One tyrosine lies at the centre of this site on a glutaredoxin-like protein from Heteroscleromorpha sponges. It sits on a strand among basic residues, next to a helix bearing a tryptophan and a second tyrosine. The binder is a nanobody. All structures and binding outcomes here are computer predictions, not measurements.

Target sequence: MAARFLSSFSRQLPVLTFFTKQGGCSLCEEARTILDKYKDQFVYEEVCIDTSEGAKWYEAYKHDIPVLHINGRYLMKHRINEDKLLEALSSK

Starting nanobody: QVQLVESGGGLVQAGGSLRLSCAASGSISDNYMMGWYRQAPGKQRELVATISSNDDIDYADSVKGRFTISRDNAKNTVYLQMNSLKPEDTAVYYCRHIAFSVTDPEDYWGQGTQVTVSS

Numbering is sequential along each chain, not by an antibody scheme. Every mutation is in the nanobody, and each mutant is made from and compared with the running best, initially the starting design.

## Mutant 1

Nanobody Asp30 and Asp58 form salt bridges with target Arg73 and Lys77. Phe100 nestles against target Trp57, Tyr61, His69 and Tyr74, while Asp107 grazes the helix. Does Asp30Thr/Asp58Val/Phe100Trp/Asp107Arg undermine the running best?

Result: Yes, predicted binding falls, and the model cannot place the mutant reliably. Losing three acids and adding an arginine probably suits this basic surface poorly.

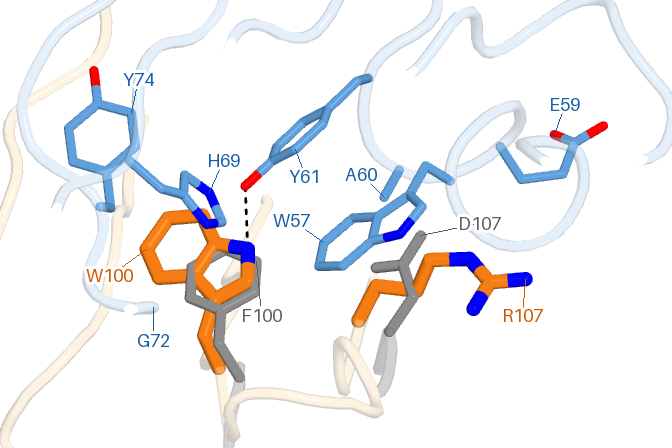
Phe100Trp/Asp107Arg near target Trp57, Glu59 and Tyr74, with old side chains gray, new ones orange and target residues blue. The close-ups each come from a single predicted structure, whose polar contacts are dashed; the discussion ignores those that don't recur across predictions.

## Mutant 2

Asn54, in CDR2, hydrogen-bonds to the backbone of target Tyr74 and Leu75. Pro105, in CDR3, rests on target Lys56, Trp57 and Ala60. Is Asn54Tyr/Pro105Ala a good or bad idea?

Result: Bad idea; predicted affinity drops sharply, and the pose is uncertain. Tyrosine may be too bulky to replace the amide's backbone bonds, and alanine offers the helix less surface.

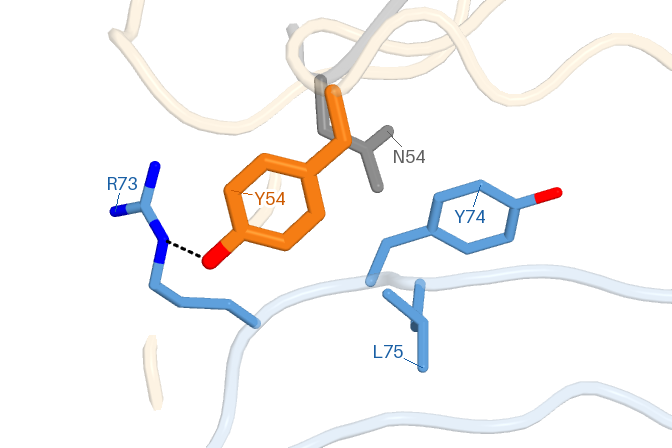
Asn54Tyr beside target Arg73, Tyr74 and Leu75.

## Mutant 3

Asn54 holds the target's strand, and Phe100 its aromatic cluster. Would you expect Asn54Ile/Phe100Tyr to loosen the hold?

Result: Yes, the modelled hold loosens, with no dependable pose. Isoleucine's side chain cannot hydrogen-bond, though the added hydroxyl at 100 could also be responsible.

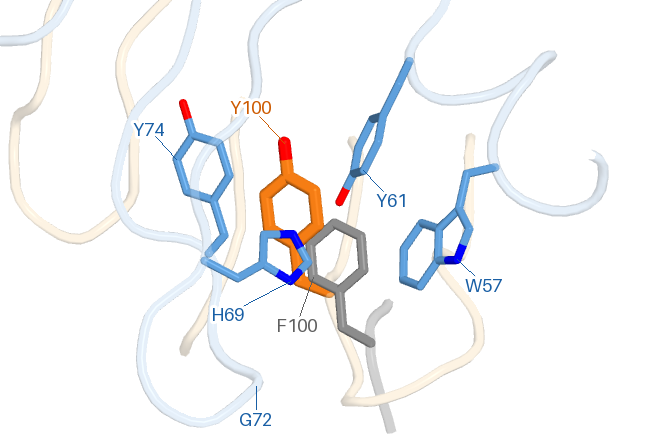
Phe100Tyr among target Trp57, Tyr61, His69 and Tyr74.

## Mutant 4

Ser52 and Asp56 touch target Tyr74, and Asp56 and Asp104 pair with target Lys84 and Lys56, respectively. With the aromatic contact at 100 also changing, does Ser52Leu/Asp56Gly/Phe100Ser/Asp104Ile cost anything?

Result: Yes, much predicted binding is lost, and no clear pose emerges. Removing two salt bridges and a large hydrophobic group probably strips away too much.

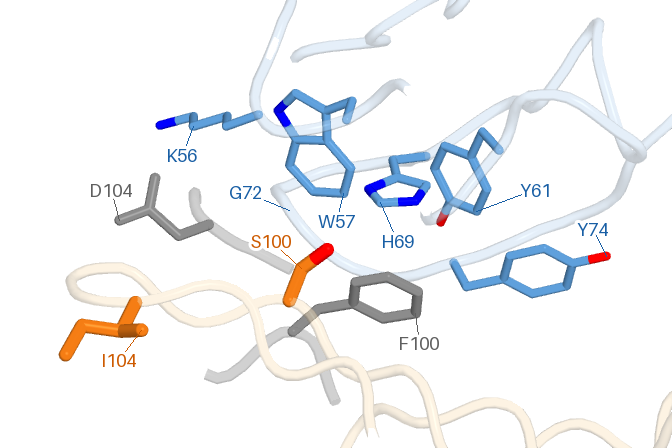
Phe100Ser/Asp104Ile laid onto the earlier design's pose, near target Lys56, Trp57 and Tyr74.

## Mutant 5

Asn31, in CDR1, leans on target Arg73 and hydrogen-bonds to the backbone of Gly72 and Tyr74. Nanobody Ile98 brushes target Ala60. Does Asn31Tyr/Ile98Val hold on more tightly?

Result: Seemingly not; the predicted grip is far looser and the placement doubtful. A large ring may fit badly so close to the target's backbone.

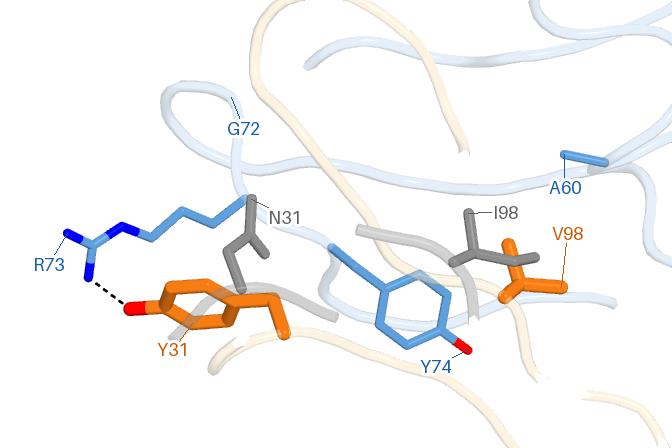
Asn31Tyr/Ile98Val near target Ala60, Gly72, Arg73 and Tyr74.

## Mutant 6

Asp104 pairs with target Lys56, and Pro105 lies against the same helix. Does Asp104Ser/Pro105Thr weaken or strengthen the association?

Result: It weakens it in the model, which finds no convincing pose. Two small polar residues plausibly replace neither the charge nor the packing.

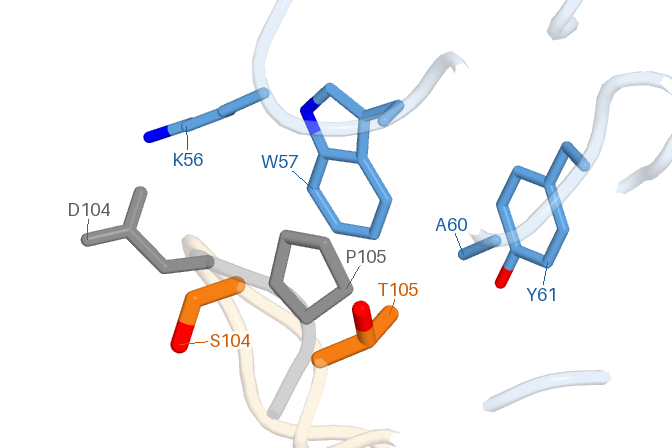
Asp104Ser/Pro105Thr beside target Lys56, Trp57 and Ala60.

## Mutant 7

Asn31 meets the target's strand around Arg73, while Pro105 meets its helix around Trp57. Does Asn31Asp/Pro105Tyr undermine what the running best does well?

Result: No, it builds on it, with a large predicted gain, and becomes the running best. Asp31 keeps contact with target Arg73 and the Tyr74 backbone. Tyr105 covers target Trp57 and Ala60 and hydrogen-bonds to the Lys56 backbone. Framework Tyr37 and Arg45 now reach target Asp64 and His63, although Asp104 lets go of target Lys56 and Asn54 loses one backbone bond. An acid near arginine and a broad ring on the helix could both help; neither is tested alone.

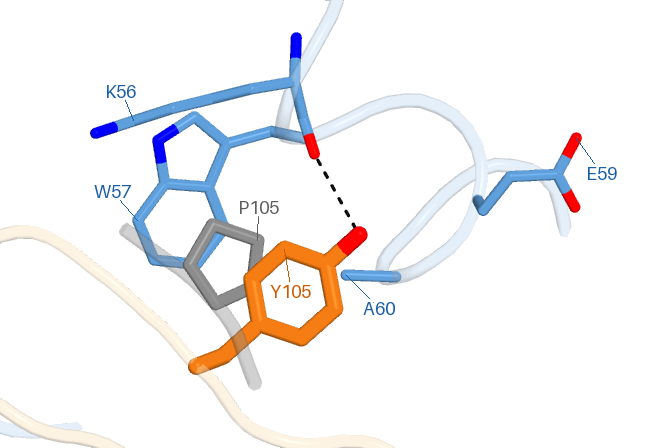
Pro105Tyr against target Lys56, Trp57 and Ala60.

## Mutant 8

Asp30 pairs with target Arg73, and Asn54 bonds to the target's Leu75 backbone. Ser101 and Asp107 skim target Gly72 and Glu59. Good idea or bad: Asp30Lys/Asn54Asp/Ser101Gly/Asp107Ala?

Result: Bad idea; computed affinity plunges. Asp54 gains a salt bridge to target Arg73, but the other three new residues make no lasting contact, and Asp31 loses its backbone bond. Lysine at 30 is probably repelled by the arginine.

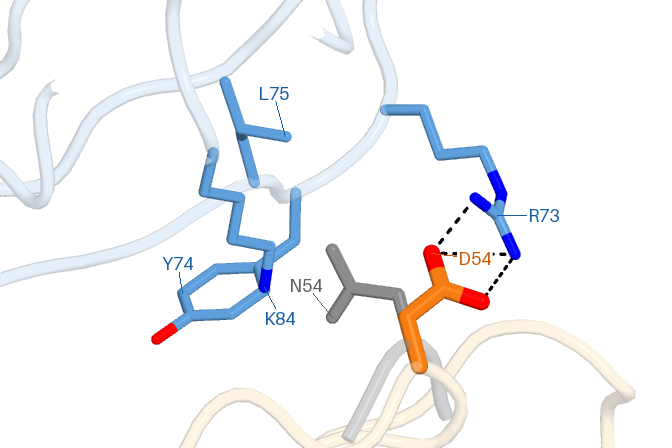
Asn54Asp near target Arg73, Tyr74, Leu75 and Lys84.

## Mutant 9

Phe100 touches four target rings, whereas Val102 only grazes target Gly72. Would you expect Phe100Leu/Val102Ala to loosen the hold?

Result: No, the predicted hold is about the same, and the running best stays. Leu100 keeps target Trp57 and Tyr74 but leaves Tyr61 and His69, while Ala102 remains peripheral. A hydrophobic side chain at 100 apparently need not be aromatic.

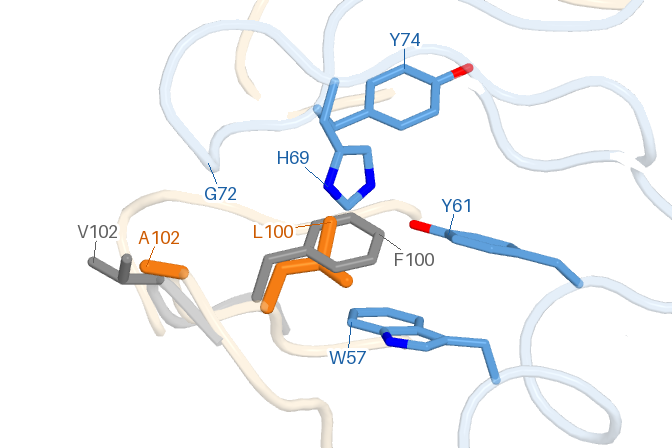
Phe100Leu/Val102Ala near target Trp57, Gly72 and Tyr74.

## Mutant 10

Asp31 and Asn54 bond to the target's backbone, Asp56 to its Tyr74, and Asp58 to its Lys77 and His78. Does Asp31Tyr/Asn54Phe/Asp56Gly/Asp58Gln cost any binding?

Result: Yes, the predicted loss is heavy, and the pose is unresolved. The likely cause is dismantling so much of the polar network along the strand.

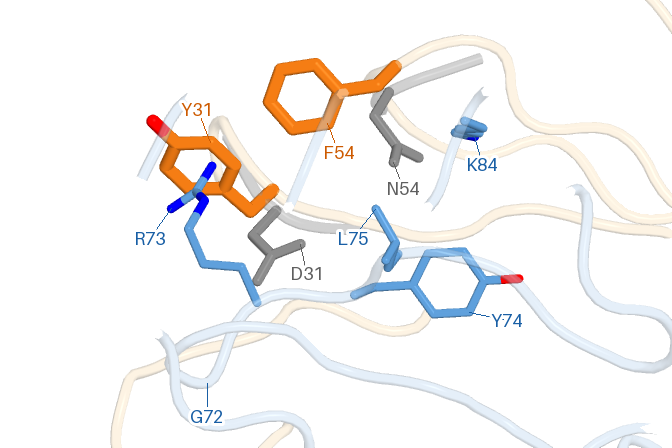
Asp31Tyr/Asn54Phe laid onto the earlier design's pose, beside target Arg73, Tyr74 and Leu75.

## Mutant 11

Asp30 pairs with target Arg73, and Met33 lies on target Tyr74 and Lys77. Val102 sits at the rim, and Tyr105 covers the helix. Does Asp30Glu/Met33Glu/Val102Gly/Tyr105Pro grip more tightly?

Result: Seemingly not; the modelled grip is much weaker, with no trustworthy pose. Giving up Tyr105 and putting a charge against the target's tyrosine are both plausible causes.

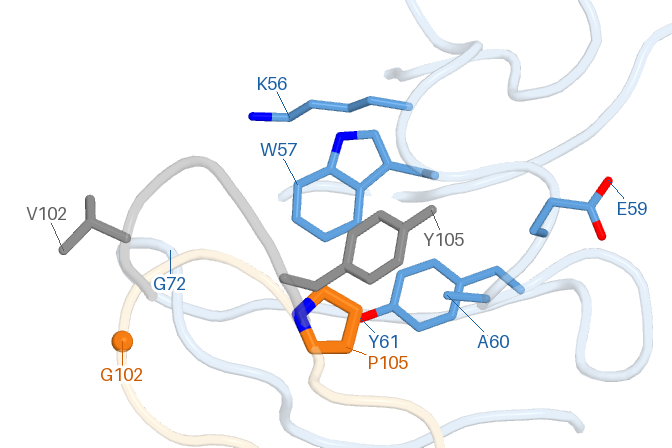
Val102Gly/Tyr105Pro near target Lys56, Trp57, Ala60 and Gly72.

## Mutant 12

Asp30, Met33 and Asp58 line the target's strand from Arg73 to His78, while Asp55 scarcely reaches target Lys84. Does Asp30Glu/Met33Trp/Asp55Ile/Asp58Tyr weaken or strengthen the association?

Result: It greatly weakens the predicted association and leaves the docking uncertain. Two large rings may crowd the strand, and tyrosine cannot replace the salt bridge to target Lys77.

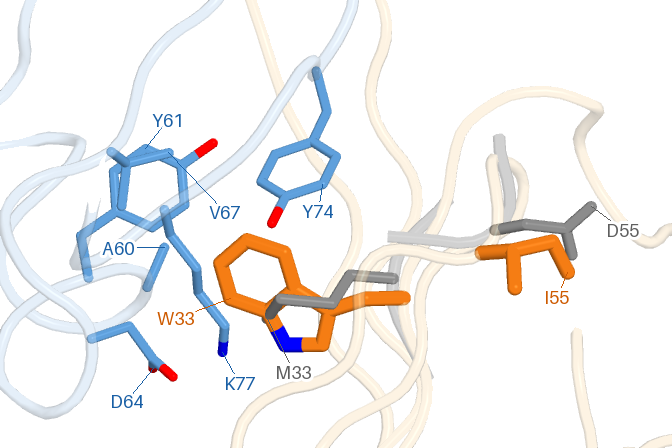
Met33Trp/Asp55Ile, shown with target Tyr61, Asp64, Tyr74 and Lys77.

## Mutant 13

Asp31 contacts target Arg73 and the Tyr74 backbone, and Val102 lies just off target Gly72. Does Asp31Ser/Val102Asp undermine the running best?

Result: Yes, severely, according to the model, which settles on no pose. Serine may be too short to stand in for Asp31, or a charge at 102 may be unwelcome.

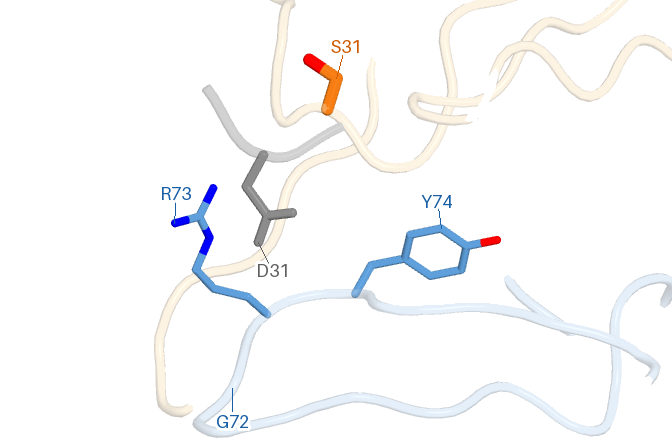
Asp31Ser beside target Gly72, Arg73 and Tyr74.

## Mutant 14

Ser52 touches target Tyr74, Asp58 pairs with target Lys77, and Phe100 and Tyr105 both contact target Trp57. Is Ser52Ile/Asp58Thr/Phe100Ser/Tyr105Val a good idea?

Result: A bad one; expected affinity falls steeply, without a credible pose. Shrinking both rings probably uncovers the tryptophan just as a salt bridge disappears.

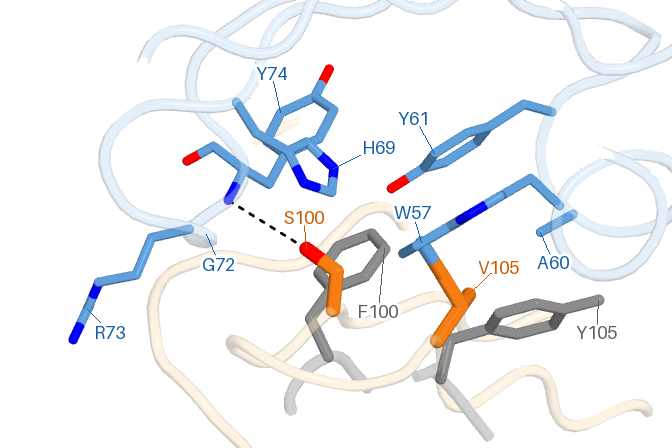
Phe100Ser/Tyr105Val near target Trp57, Ala60, Tyr61 and Tyr74.

## Mutant 15

Phe100 sits in the target's aromatic cluster, and Ser101 hardly touches target Gly72. Would you expect Phe100Leu/Ser101Thr to loosen the hold?

Result: Yes, the predicted hold loosens. Leu100 contacts target Trp57, His69 and Tyr74, Thr101 stays marginal, and Asn54 regains its bond to the target's Tyr74 backbone. These contacts do not explain why it fares worse than mutant 9.

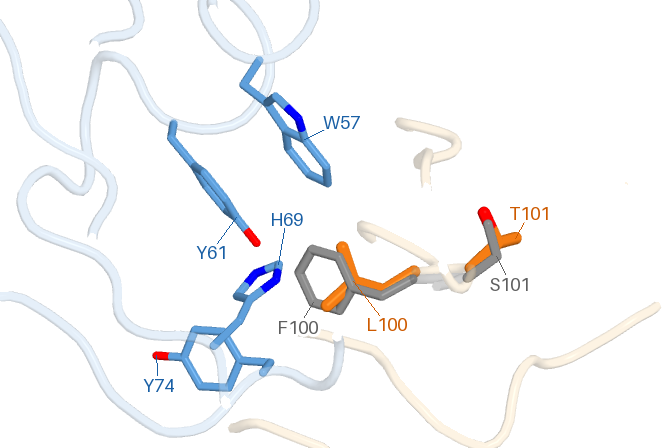
Phe100Leu/Ser101Thr near target Trp57, Tyr61, His69 and Tyr74.

## Mutant 16

Arg96 bonds to the backbone of target Glu59 and Ala60 and pairs with Asp64. Thr50 bonds to target Lys77, Ile98 rests on target Ala60, and Val102 is peripheral. Does Thr50Ile/Arg96Lys/Ile98Pro/Val102Thr cost anything?

Result: Yes, a great deal of predicted binding, and the pose becomes unreliable. Lysine keeps the charge but probably cannot match arginine's spread of hydrogen bonds, and proline may distort CDR3.

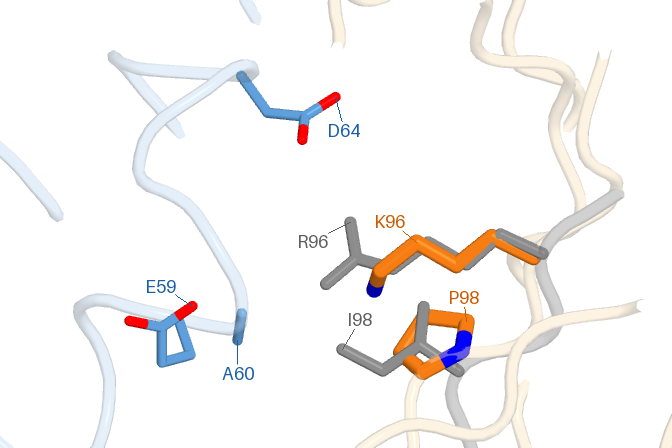
Arg96Lys/Ile98Pro laid onto the earlier design's pose, beside target Glu59, Ala60 and Asp64.

## Mutant 17

Met33 lies on target Tyr74 and Lys77, Phe100 in the aromatic cluster, and Ser101 and Val102 near target Gly72. Does Met33Ile/Phe100Leu/Ser101Thr/Val102Ala hold on more tightly?

Result: Seemingly yes; predicted binding improves, and this becomes the running best. Ile33 now touches target Tyr61 and Tyr74, Leu100 touches target Trp57 and Tyr74, and positions 101 and 102 remain marginal. Isoleucine may supply the Tyr61 packing that leucine gives up. The CDR3 mutations bring no gain in mutants 9 and 15, which points toward Ile33, though it is never tested alone.

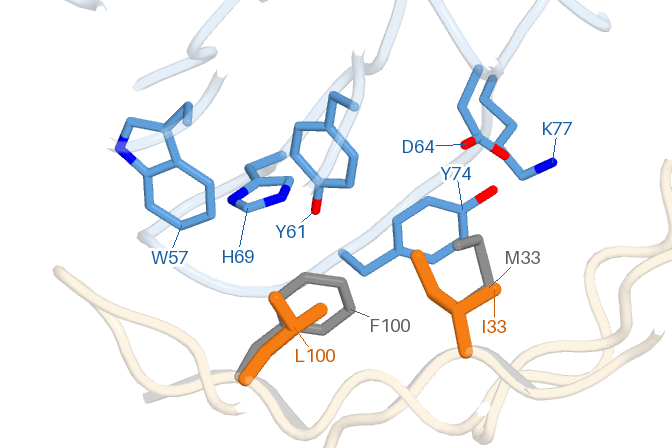
Met33Ile/Phe100Leu among target Trp57, Tyr61, Tyr74 and Lys77.

## Mutant 18

Asp31 contacts target Arg73, Thr50 and Asp58 engage target Lys77, and Asp55 brushes target Lys84. Asp58 also lies near a like charge, target Asp64. Does Asp31Glu/Thr50Trp/Asp55Glu/Asp58Trp weaken or strengthen the association?

Result: It weakens it drastically in the model, and no firm pose remains. Two tryptophans probably crowd the lysine and remove its polar partners, outweighing any relief of repulsion.

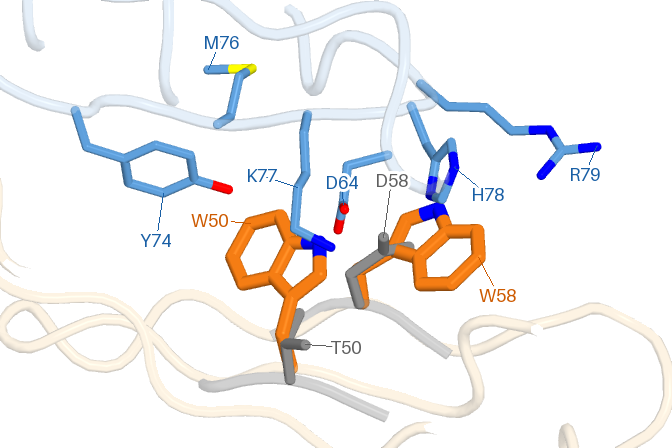
Thr50Trp/Asp58Trp laid onto the earlier design's pose, near target Asp64, Lys77 and His78.

## Mutant 19

Ala102 grazes target Gly72, while Tyr105 covers target Trp57 and Ala60 and bonds to the Lys56 backbone. Does Ala102Tyr/Tyr105Phe undermine the running best?

Result: Yes, predicted binding declines. Tyr102 gains contact with target Asn71 and Gly72, and Phe105 keeps the packing but loses the hydrogen bond. This suggests the hydroxyl matters, although the bulk at 102 could share the blame.

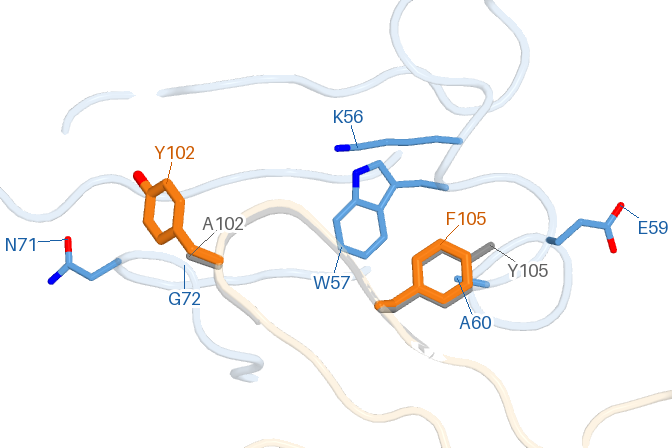
Ala102Tyr/Tyr105Phe near target Lys56, Trp57, Asn71 and Gly72.

## What the target wants

The overall best is mutant 17, carrying Asn31Asp/Met33Ile/Phe100Leu/Ser101Thr/Val102Ala/Pro105Tyr. It has a confidently modelled interface and is predicted to bind far better than the start.

Final nanobody: QVQLVESGGGLVQAGGSLRLSCAASGSISDDYIMGWYRQAPGKQRELVATISSNDDIDYADSVKGRFTISRDNAKNTVYLQMNSLKPEDTAVYYCRHIALTATDYEDYWGQGTQVTVSS

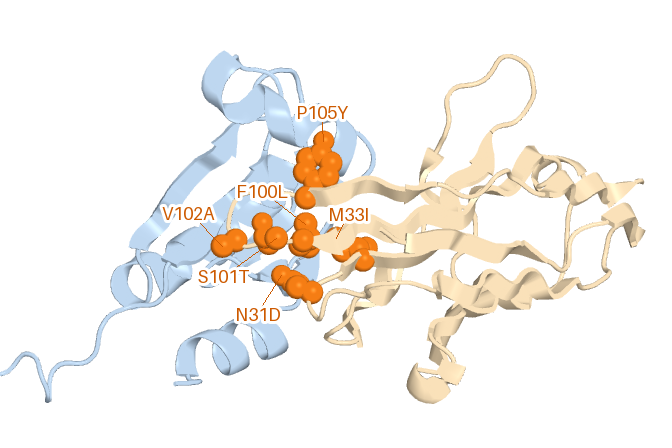
The final complex, with the target pale blue, the nanobody pale orange and side chains that differ from the start as orange spheres.

Along the target's basic strand, the predictions favor short acidic or polar side chains: Asp30 and Asp31 at target Arg73, Asn54 on the backbone, Asp56 at target Tyr74, and Thr50 and Asp58 at target Lys77. Target Trp57, Tyr61 and Tyr74 suit medium-sized hydrophobic partners, here Ile33 and Leu100. On the helix, the predictions favor Tyr105, for both packing and a hydrogen bond, and Arg96, which also reaches target Asp64.

They disfavor bulky residues along the strand, a positive charge facing target Arg73, and small side chains at 100 or 105. Because every mutant combines mutations, these preferences are inferences about groups of changes rather than verdicts on single residues.